# Minibinder design against a bacterial stress-response A/B barrel protein

Target, a stress-response A/B barrel domain-containing protein: MPKMTRRGMLRQSGLAAGAITLLSMTPQTASAASNDSSVFHIFAFIWNEGVSAAQKERARKEILSFQGVIPGLMQTHVGPNISPRGKGYTFGGVMQFKDQAALDAYVQHPKHQALLVWLKPLIDAVELDLNS

Starting design, a 66-residue minibinder: QPMTIEEMEARIAELKRKIRALKRKMKRGEASEADRNEFLAHRVRLRRAKRRLRNALTGEEDPDVV

The target site included strand residues such as H41, F43, I46 and D124, helical residues such as Y106, H112 and K120, and loop residues such as E49 and K87 to Y89. The binder had two helices and a C-terminal tail. Every structure and binding outcome described here was computed, not measured. Each trial made substitutions in the baseline, the best design up to that point.

## The binder's helices

Trial 1 combined K18P in helix 1 with D62R in the tail. The starting design had no reliable placement on the target, so neither original residue had known contacts. With the pair, the modelled complex seemed more loosely bound. It still lacked a reliable placement. Proline may have disturbed the helix, but the two effects could not be separated.

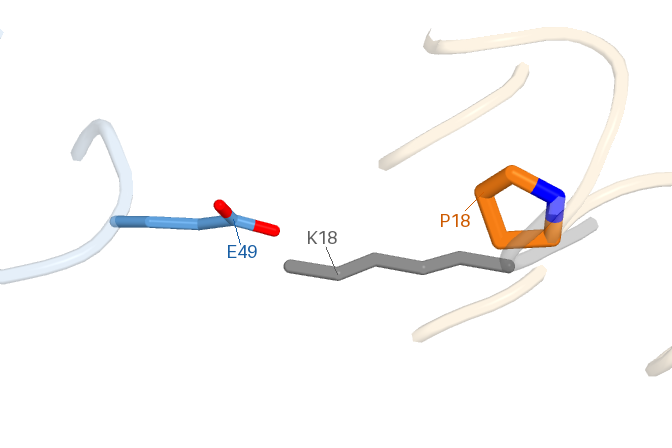
K18P near target E49, with the old side chain in gray, the new one in orange and target residues in blue. The close-ups each come from a single predicted structure, whose polar contacts are dashed; the discussion ignores those that don't recur across predictions.

Trial 2 made L40D in helix 2, where the leucine likewise had no known partner. The substitution was expected to lower affinity. The binder's position remained uncertain, leaving no contacts to explain why.

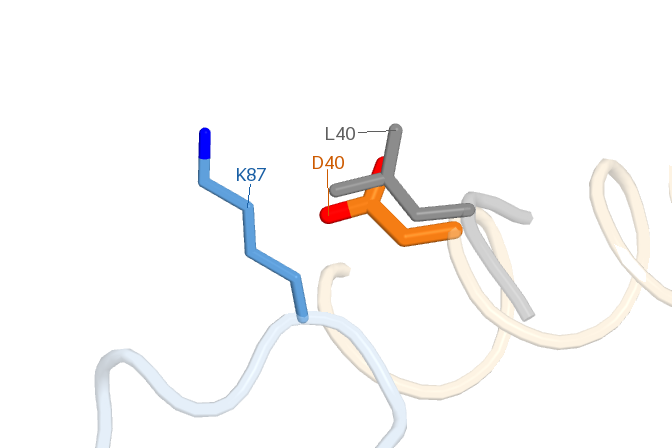
L40D beside target K87.

Trial 3 combined L40D with K18R and R48G, again at positions without established contacts. The predicted consequence for complex formation was a large gain, and this became the baseline. Binder D40 now rested against target K87, binder G48 grazed target D124, and binder R18 had no lasting partner. Removing the long arginine may have let helix 2 approach the target, though R48G was never tested alone. L40D by itself had not been enough.

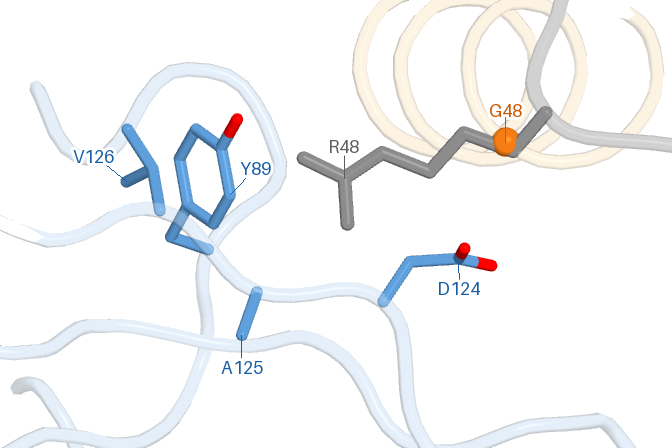
R48G with target Y89, D124, A125 and V126.

Trial 4 made Q1S at the free N-terminus and A41G in helix 2, where the alanine brushed target I46 and G88. The variant was a stronger predicted binder than the baseline, and both substitutions were carried forward. Binder G41 kept the same light contacts and S1 made none, while binder R45 lost its packing and salt bridge with target E49. Glycine may have allowed a closer fit, but the contacts did not account for the gain.

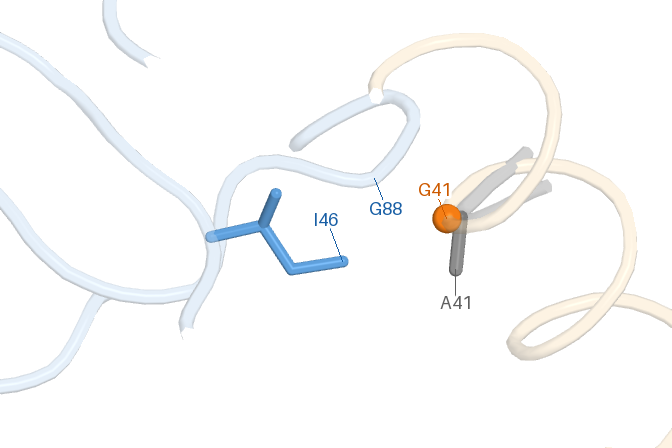
A41G beside target I46 and G88.

Trial 5 made R51E, replacing a helix 2 arginine that lightly touched target D124 and A125. With R51E, the modelled complex seemed more tightly bound, and the substitution was kept. The glutamate had no persistent target contact. The benefit may have been indirect, perhaps from easing repulsion within an arginine-rich helix.

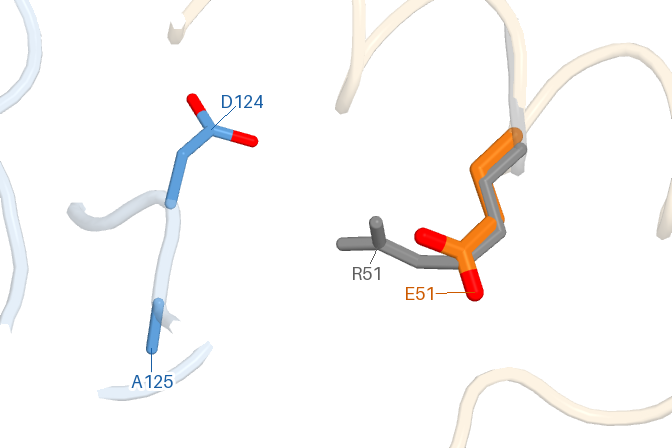
R51E near target D124 and A125.

Trial 6 made R28S in helix 1, at a residue that did not engage the target. It was expected to leave affinity essentially intact, and the baseline stayed unchanged. The serine also made no contact, consistent with a position outside the interface.

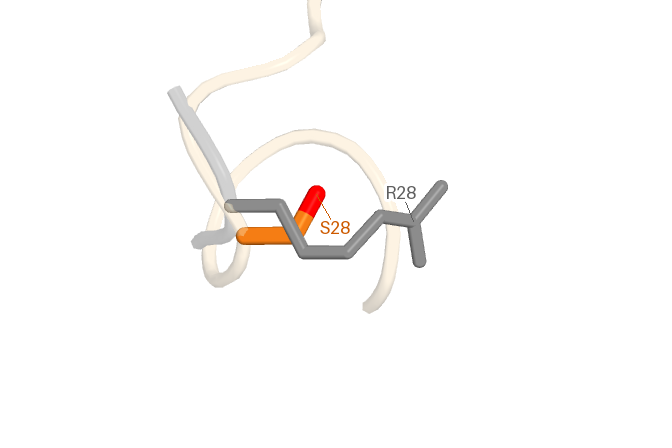
R28S, with no target residue close enough to show.

## The tail and the arginines of helix 2

Trial 7 combined R47K, D64Y and V65A. Binder R47 had hydrogen-bonded to target Y89. Binder D64 had hydrogen-bonded to target Q113, lain against L116 and formed a salt bridge with K120. Binder V65 had packed against target A125, its backbone bonding to H112. The predicted result was a loss of binding. Binder K47 found no steady partner, Y64 lay against target H41, V107, H112 and E127, and the backbone of binder A65 bonded to target E127. The tail had apparently shifted, and its new contacts may not have repaid the lost polar ones.

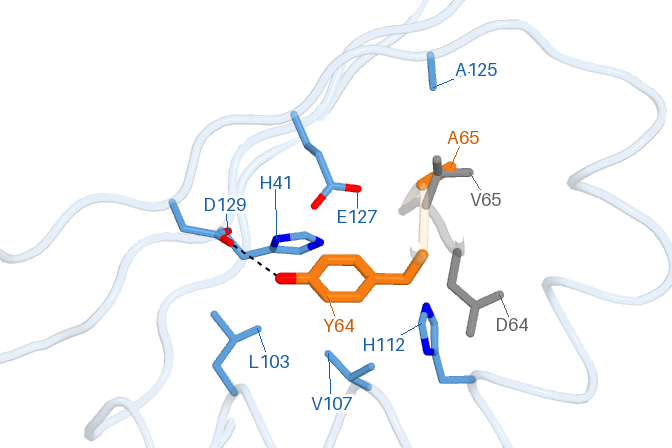
D64Y and V65A among target H41, V107, H112, A125 and E127.

Trial 8 made V65R alone, replacing the valine that sat against target A125 and bonded through its backbone to H112. The variant was predicted to be a much weaker binder than the baseline. The arginine kept that bond, touched target V107 and E127, bonded to E127 through its backbone, and formed salt bridges with E127 and D129. However, binder P63 lost its backbone bond to target K120, and binder D64 its bond to target Q113. Reaching the acidic patch probably pulled the tail out of position, so new salt bridges did not make a better interface.

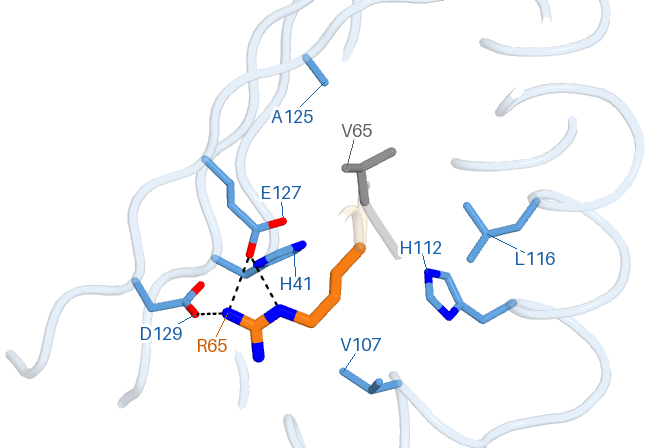
V65R with target H41, V107, H112, A125, E127 and D129.

Trial 9 combined G41Q, R52K and V65E. Binder G41 had skimmed target I46 and G88, binder R52 had formed a salt bridge with target D124, and binder V65 had contacted target H112 and A125. With these substitutions, the modelled complex seemed far more loosely bound. Binder Q41 pressed against target I46 and G88, and binder K52 kept the salt bridge while bonding to the target I123 backbone. Binder E65 still touched target A125 but lost H112. Despite gains elsewhere, the bonds from binder D64 to target Q113 and binder V66 to target E127 disappeared. A disturbed tail was again a plausible cause, though no substitution was isolated.

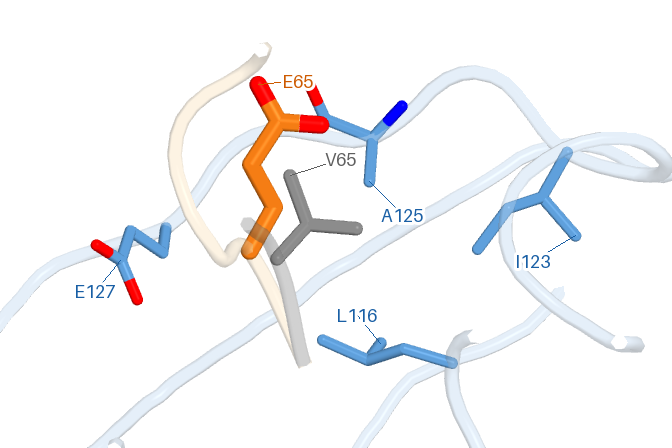
V65E near target L116, I123, A125 and E127.

Trial 10 paired R47E with A49G. The arginine had bonded to target Y89, and the alanine had just reached target D124. The pair was expected to lower affinity. Binder E47 lost the bond, while G49 kept the light contact. The tail gained some packing but lost its hydrogen bonds to target K120 and Q113, suggesting that changes in helix 2 could affect how the tail sat.

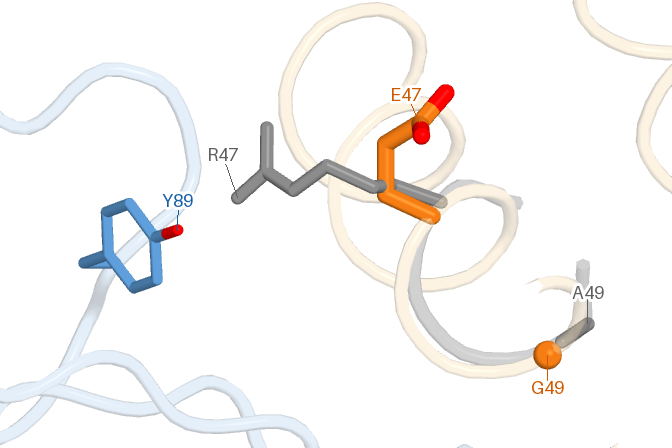
A49G and R47E with target Y89.

Trial 11 combined P2D, F39Y and D62F. Of the original residues, only D62 engaged the target, through a backbone hydrogen bond to K120. The predicted effect on binding was a loss. Binder D2 and Y39 stayed clear of the target, and F62 only grazed target K120. Binder V66 gained contact with target L119, but other tail bonds to target K120, Q113 and E127 were lost. D62F was the likeliest cause, being the only change at the interface, but was not tested alone.

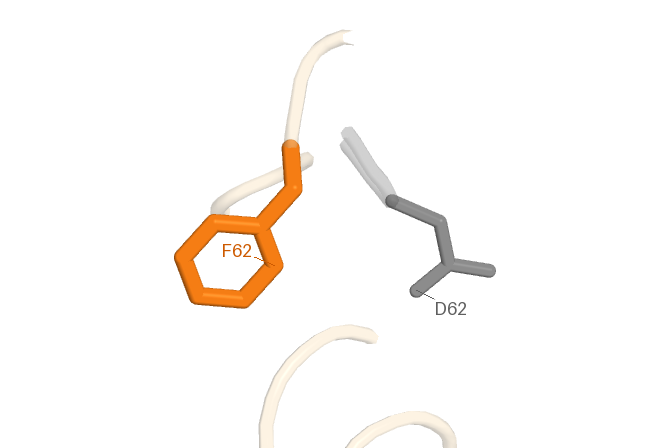
D62F, with the old binder overlaid on the new pose and no target residue close enough to show.

## The C-terminal valine and the helical surfaces

Trial 12 combined R45K, D62I and V66S. Binder R45 had lain against target I46 and bonded to the W47 backbone, and binder D62 had bonded to target K120. Binder V66, the last residue in the chain, had packed against target F43 and F45, with backbone hydrogen bonds to H41, Y106, H112 and E127. The variant was a far weaker predicted binder than the baseline. It had no reliable placement, perhaps because the helix and tail contacts were disturbed together.

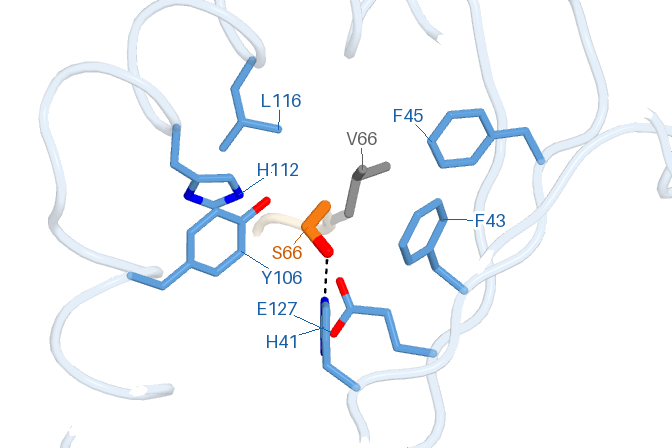
V66S among target H41, F43, F45, Y106, H112, L116 and E127.

Trial 13 made V66S alone, replacing the valine seated against target F43 and F45. With V66S, the modelled complex seemed much more loosely bound. The serine kept backbone bonds to target Y106 and H112 but lost those to H41 and E127, along with the aromatic packing. Binder D64 and V65 also lost their bonds to target Q113 and H112. The branched, nonpolar valine probably filled the pocket in a way that held the nearby backbone in bonding position.

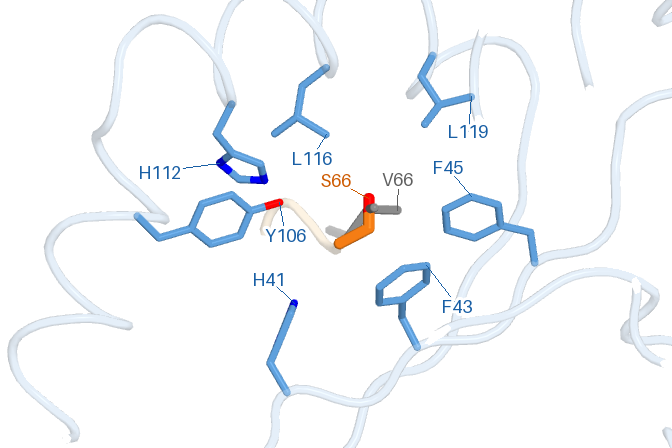
V66S with target H41, F43, F45, Y106, H112, L116 and L119.

Trial 14 made E9R in helix 1, where the glutamate had no target partner. This charge reversal was expected to leave affinity about the same, and it was not kept. The arginine had no partner either. Binder R45 regained contact with target E49, to no evident effect.

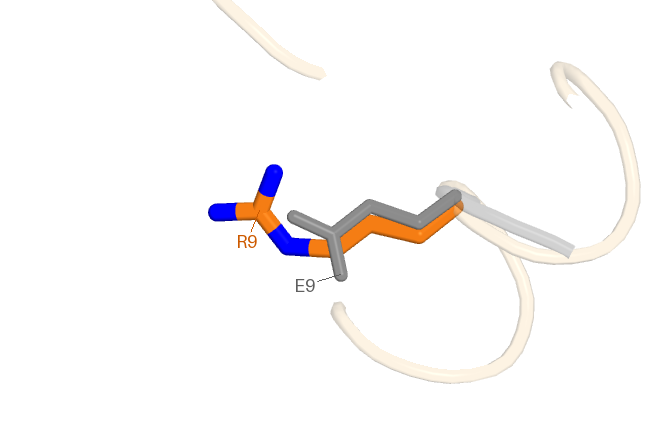
E9R, with no target residue within drawing distance.

Trial 15 combined R45K, R47N and V66Q. The arginines had held target I46, W47 and Y89, and the valine had occupied the aromatic pocket. The predicted consequence was a large loss of binding. The binder could no longer be placed with confidence. Polar glutamine probably suited the pocket poorly, as serine had, but the arginine substitutions may also have contributed.

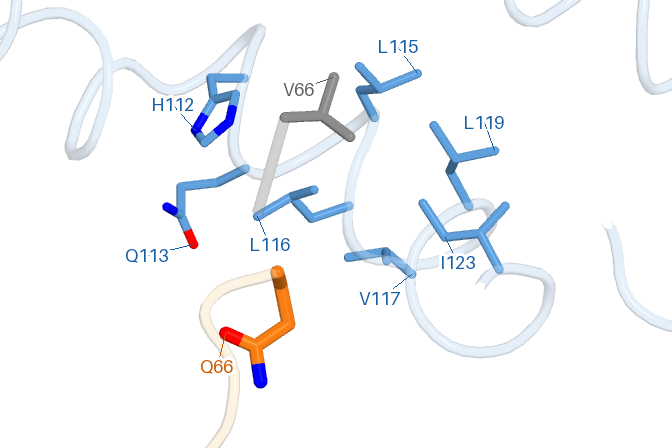
V66Q overlaid on the baseline pose, near target H112, Q113, L115, L116, L119 and I123.

Trial 16 made M26I at a helix 1 position with no lasting target contact. The variant was predicted to bind about as well as the baseline, which was retained. The isoleucine also lay off the interface, and a new contact between binder V66 and target I63 brought no clear benefit.

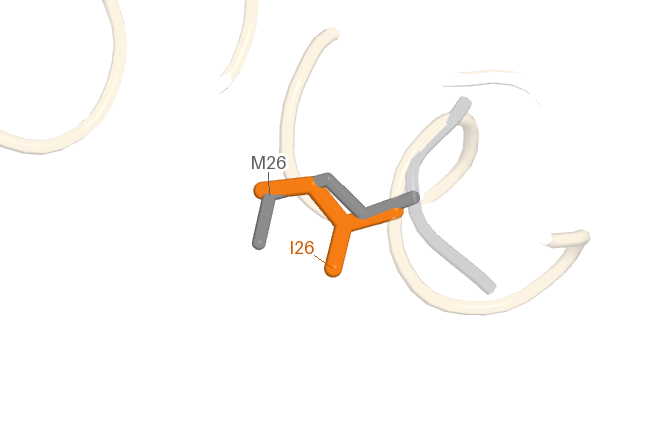
M26I, with no target residue near enough to draw.

## The middle of helix 2 and the tail

Trial 17 paired V44H with V65M. Binder V44 had nestled against target I46, G88 and Y89, while binder V65 had contacted target A125 and H112. With the pair, the modelled complex seemed far more loosely bound. No dependable pose emerged. Both replacements were larger than valine and may have crowded close-fitting surfaces.

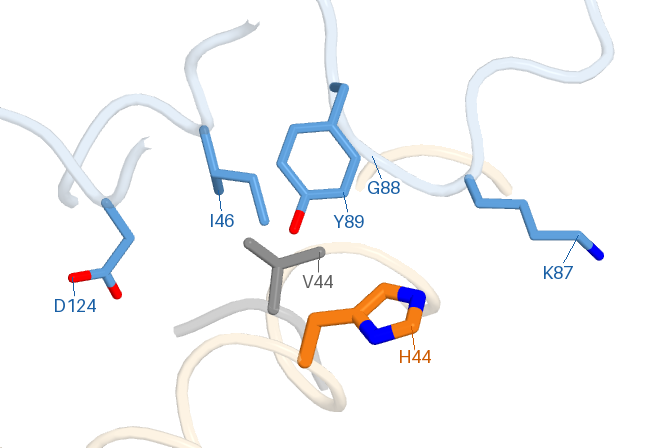
V44H with target I46, K87, G88, Y89 and D124.

Trial 18 paired V44W with V66M, replacing the valine against target I46, G88 and Y89 and the one against target F43 and F45. The pair was expected to lower affinity sharply. Again the binder had no reliable placement. Both new side chains were hydrophobic, suggesting that size and shape also mattered at one or both positions.

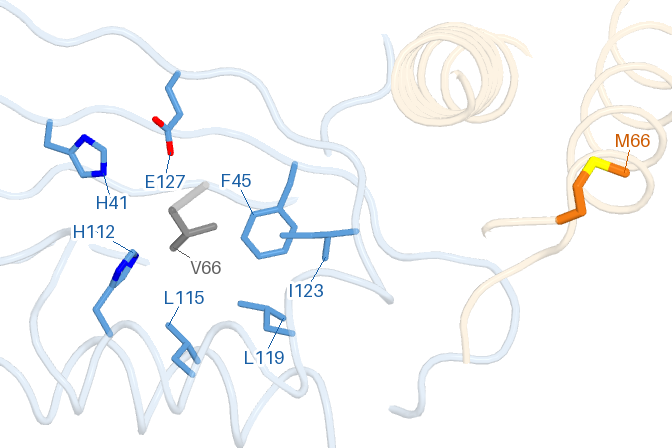
V66M overlaid on the baseline pose, with target H41, F45, H112, L115, L119, I123 and E127.

Trial 19 paired R11Q with D62N. Binder R11 had formed a salt bridge with target E49, and the binder D62 backbone had bonded to target K120. The predicted outcome was a loss of binding. Neither new residue held a steady contact. Binder V65 and V66 gained packing, but P63 lost its bond to target K120, and binder D64 lost target Q113 and L116. Either neutralized charge could have been responsible.

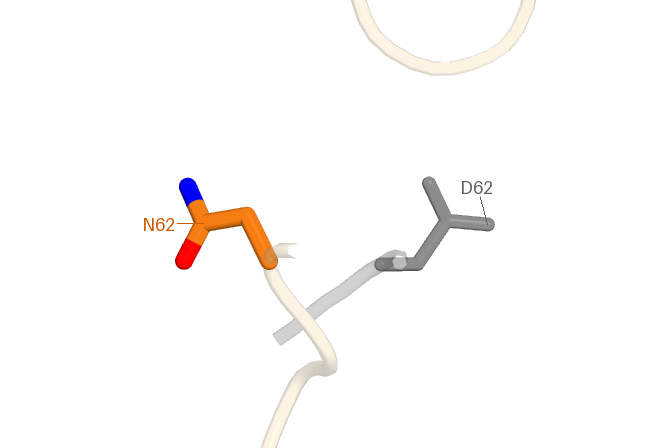
D62N, with the old binder overlaid on the new pose and no target residue close enough to draw.

## The interface as a whole

The best design came from trial 5 and carried Q1S, K18R, L40D, A41G, R48G and R51E. It had a confidently modelled interface and was predicted to bind far better than the starting design.

Final sequence: SPMTIEEMEARIAELKRRIRALKRKMKRGEASEADRNEFDGHRVRLRGAKERLRNALTGEEDPDVV

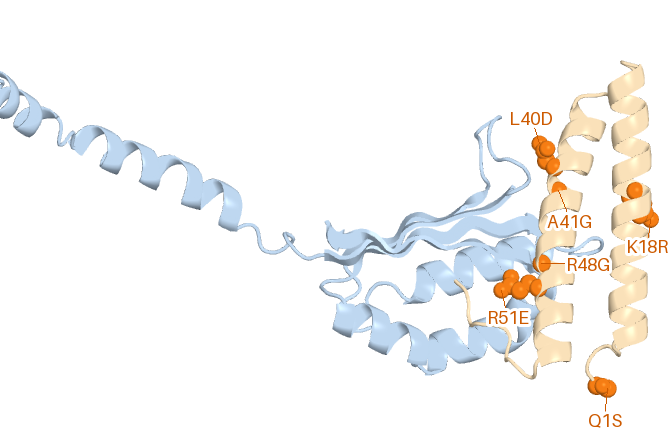
The final complex, with the target in pale blue, the binder in pale orange and side chains that differ from the start as orange spheres.

The predictions favored a binder that held the target with both its tail and helix 2. The clearest requirements were at the tip: a compact, nonpolar V66 against target F43 and F45, its backbone free to bond to H41, Y106, H112 and E127, and binder V65 against target A125. Just before these, the favored tail had acidic D62 and D64 around P63, engaging target K120, Q113 and L116.

On helix 2, the predictions favored a small hydrophobic V44 against target I46, G88 and Y89. Binder arginines 45, 47 and 52 reached target W47, Y89 and D124 respectively, and binder R11 in helix 1 paired with target E49. The favored helix 2 also had D40 against target K87, glycines at 41 and 48, and glutamate at 51. Apart from R51E, these helical preferences rested on combined substitutions and were less certain.

The predictions argued against polar residues at binder position 66, charged ones at 65, bulk at 44, and new contacts gained at the cost of the tail's hydrogen bonds. Binder positions 9, 26 and 28 tolerated the substitutions tried but offered no predicted gain.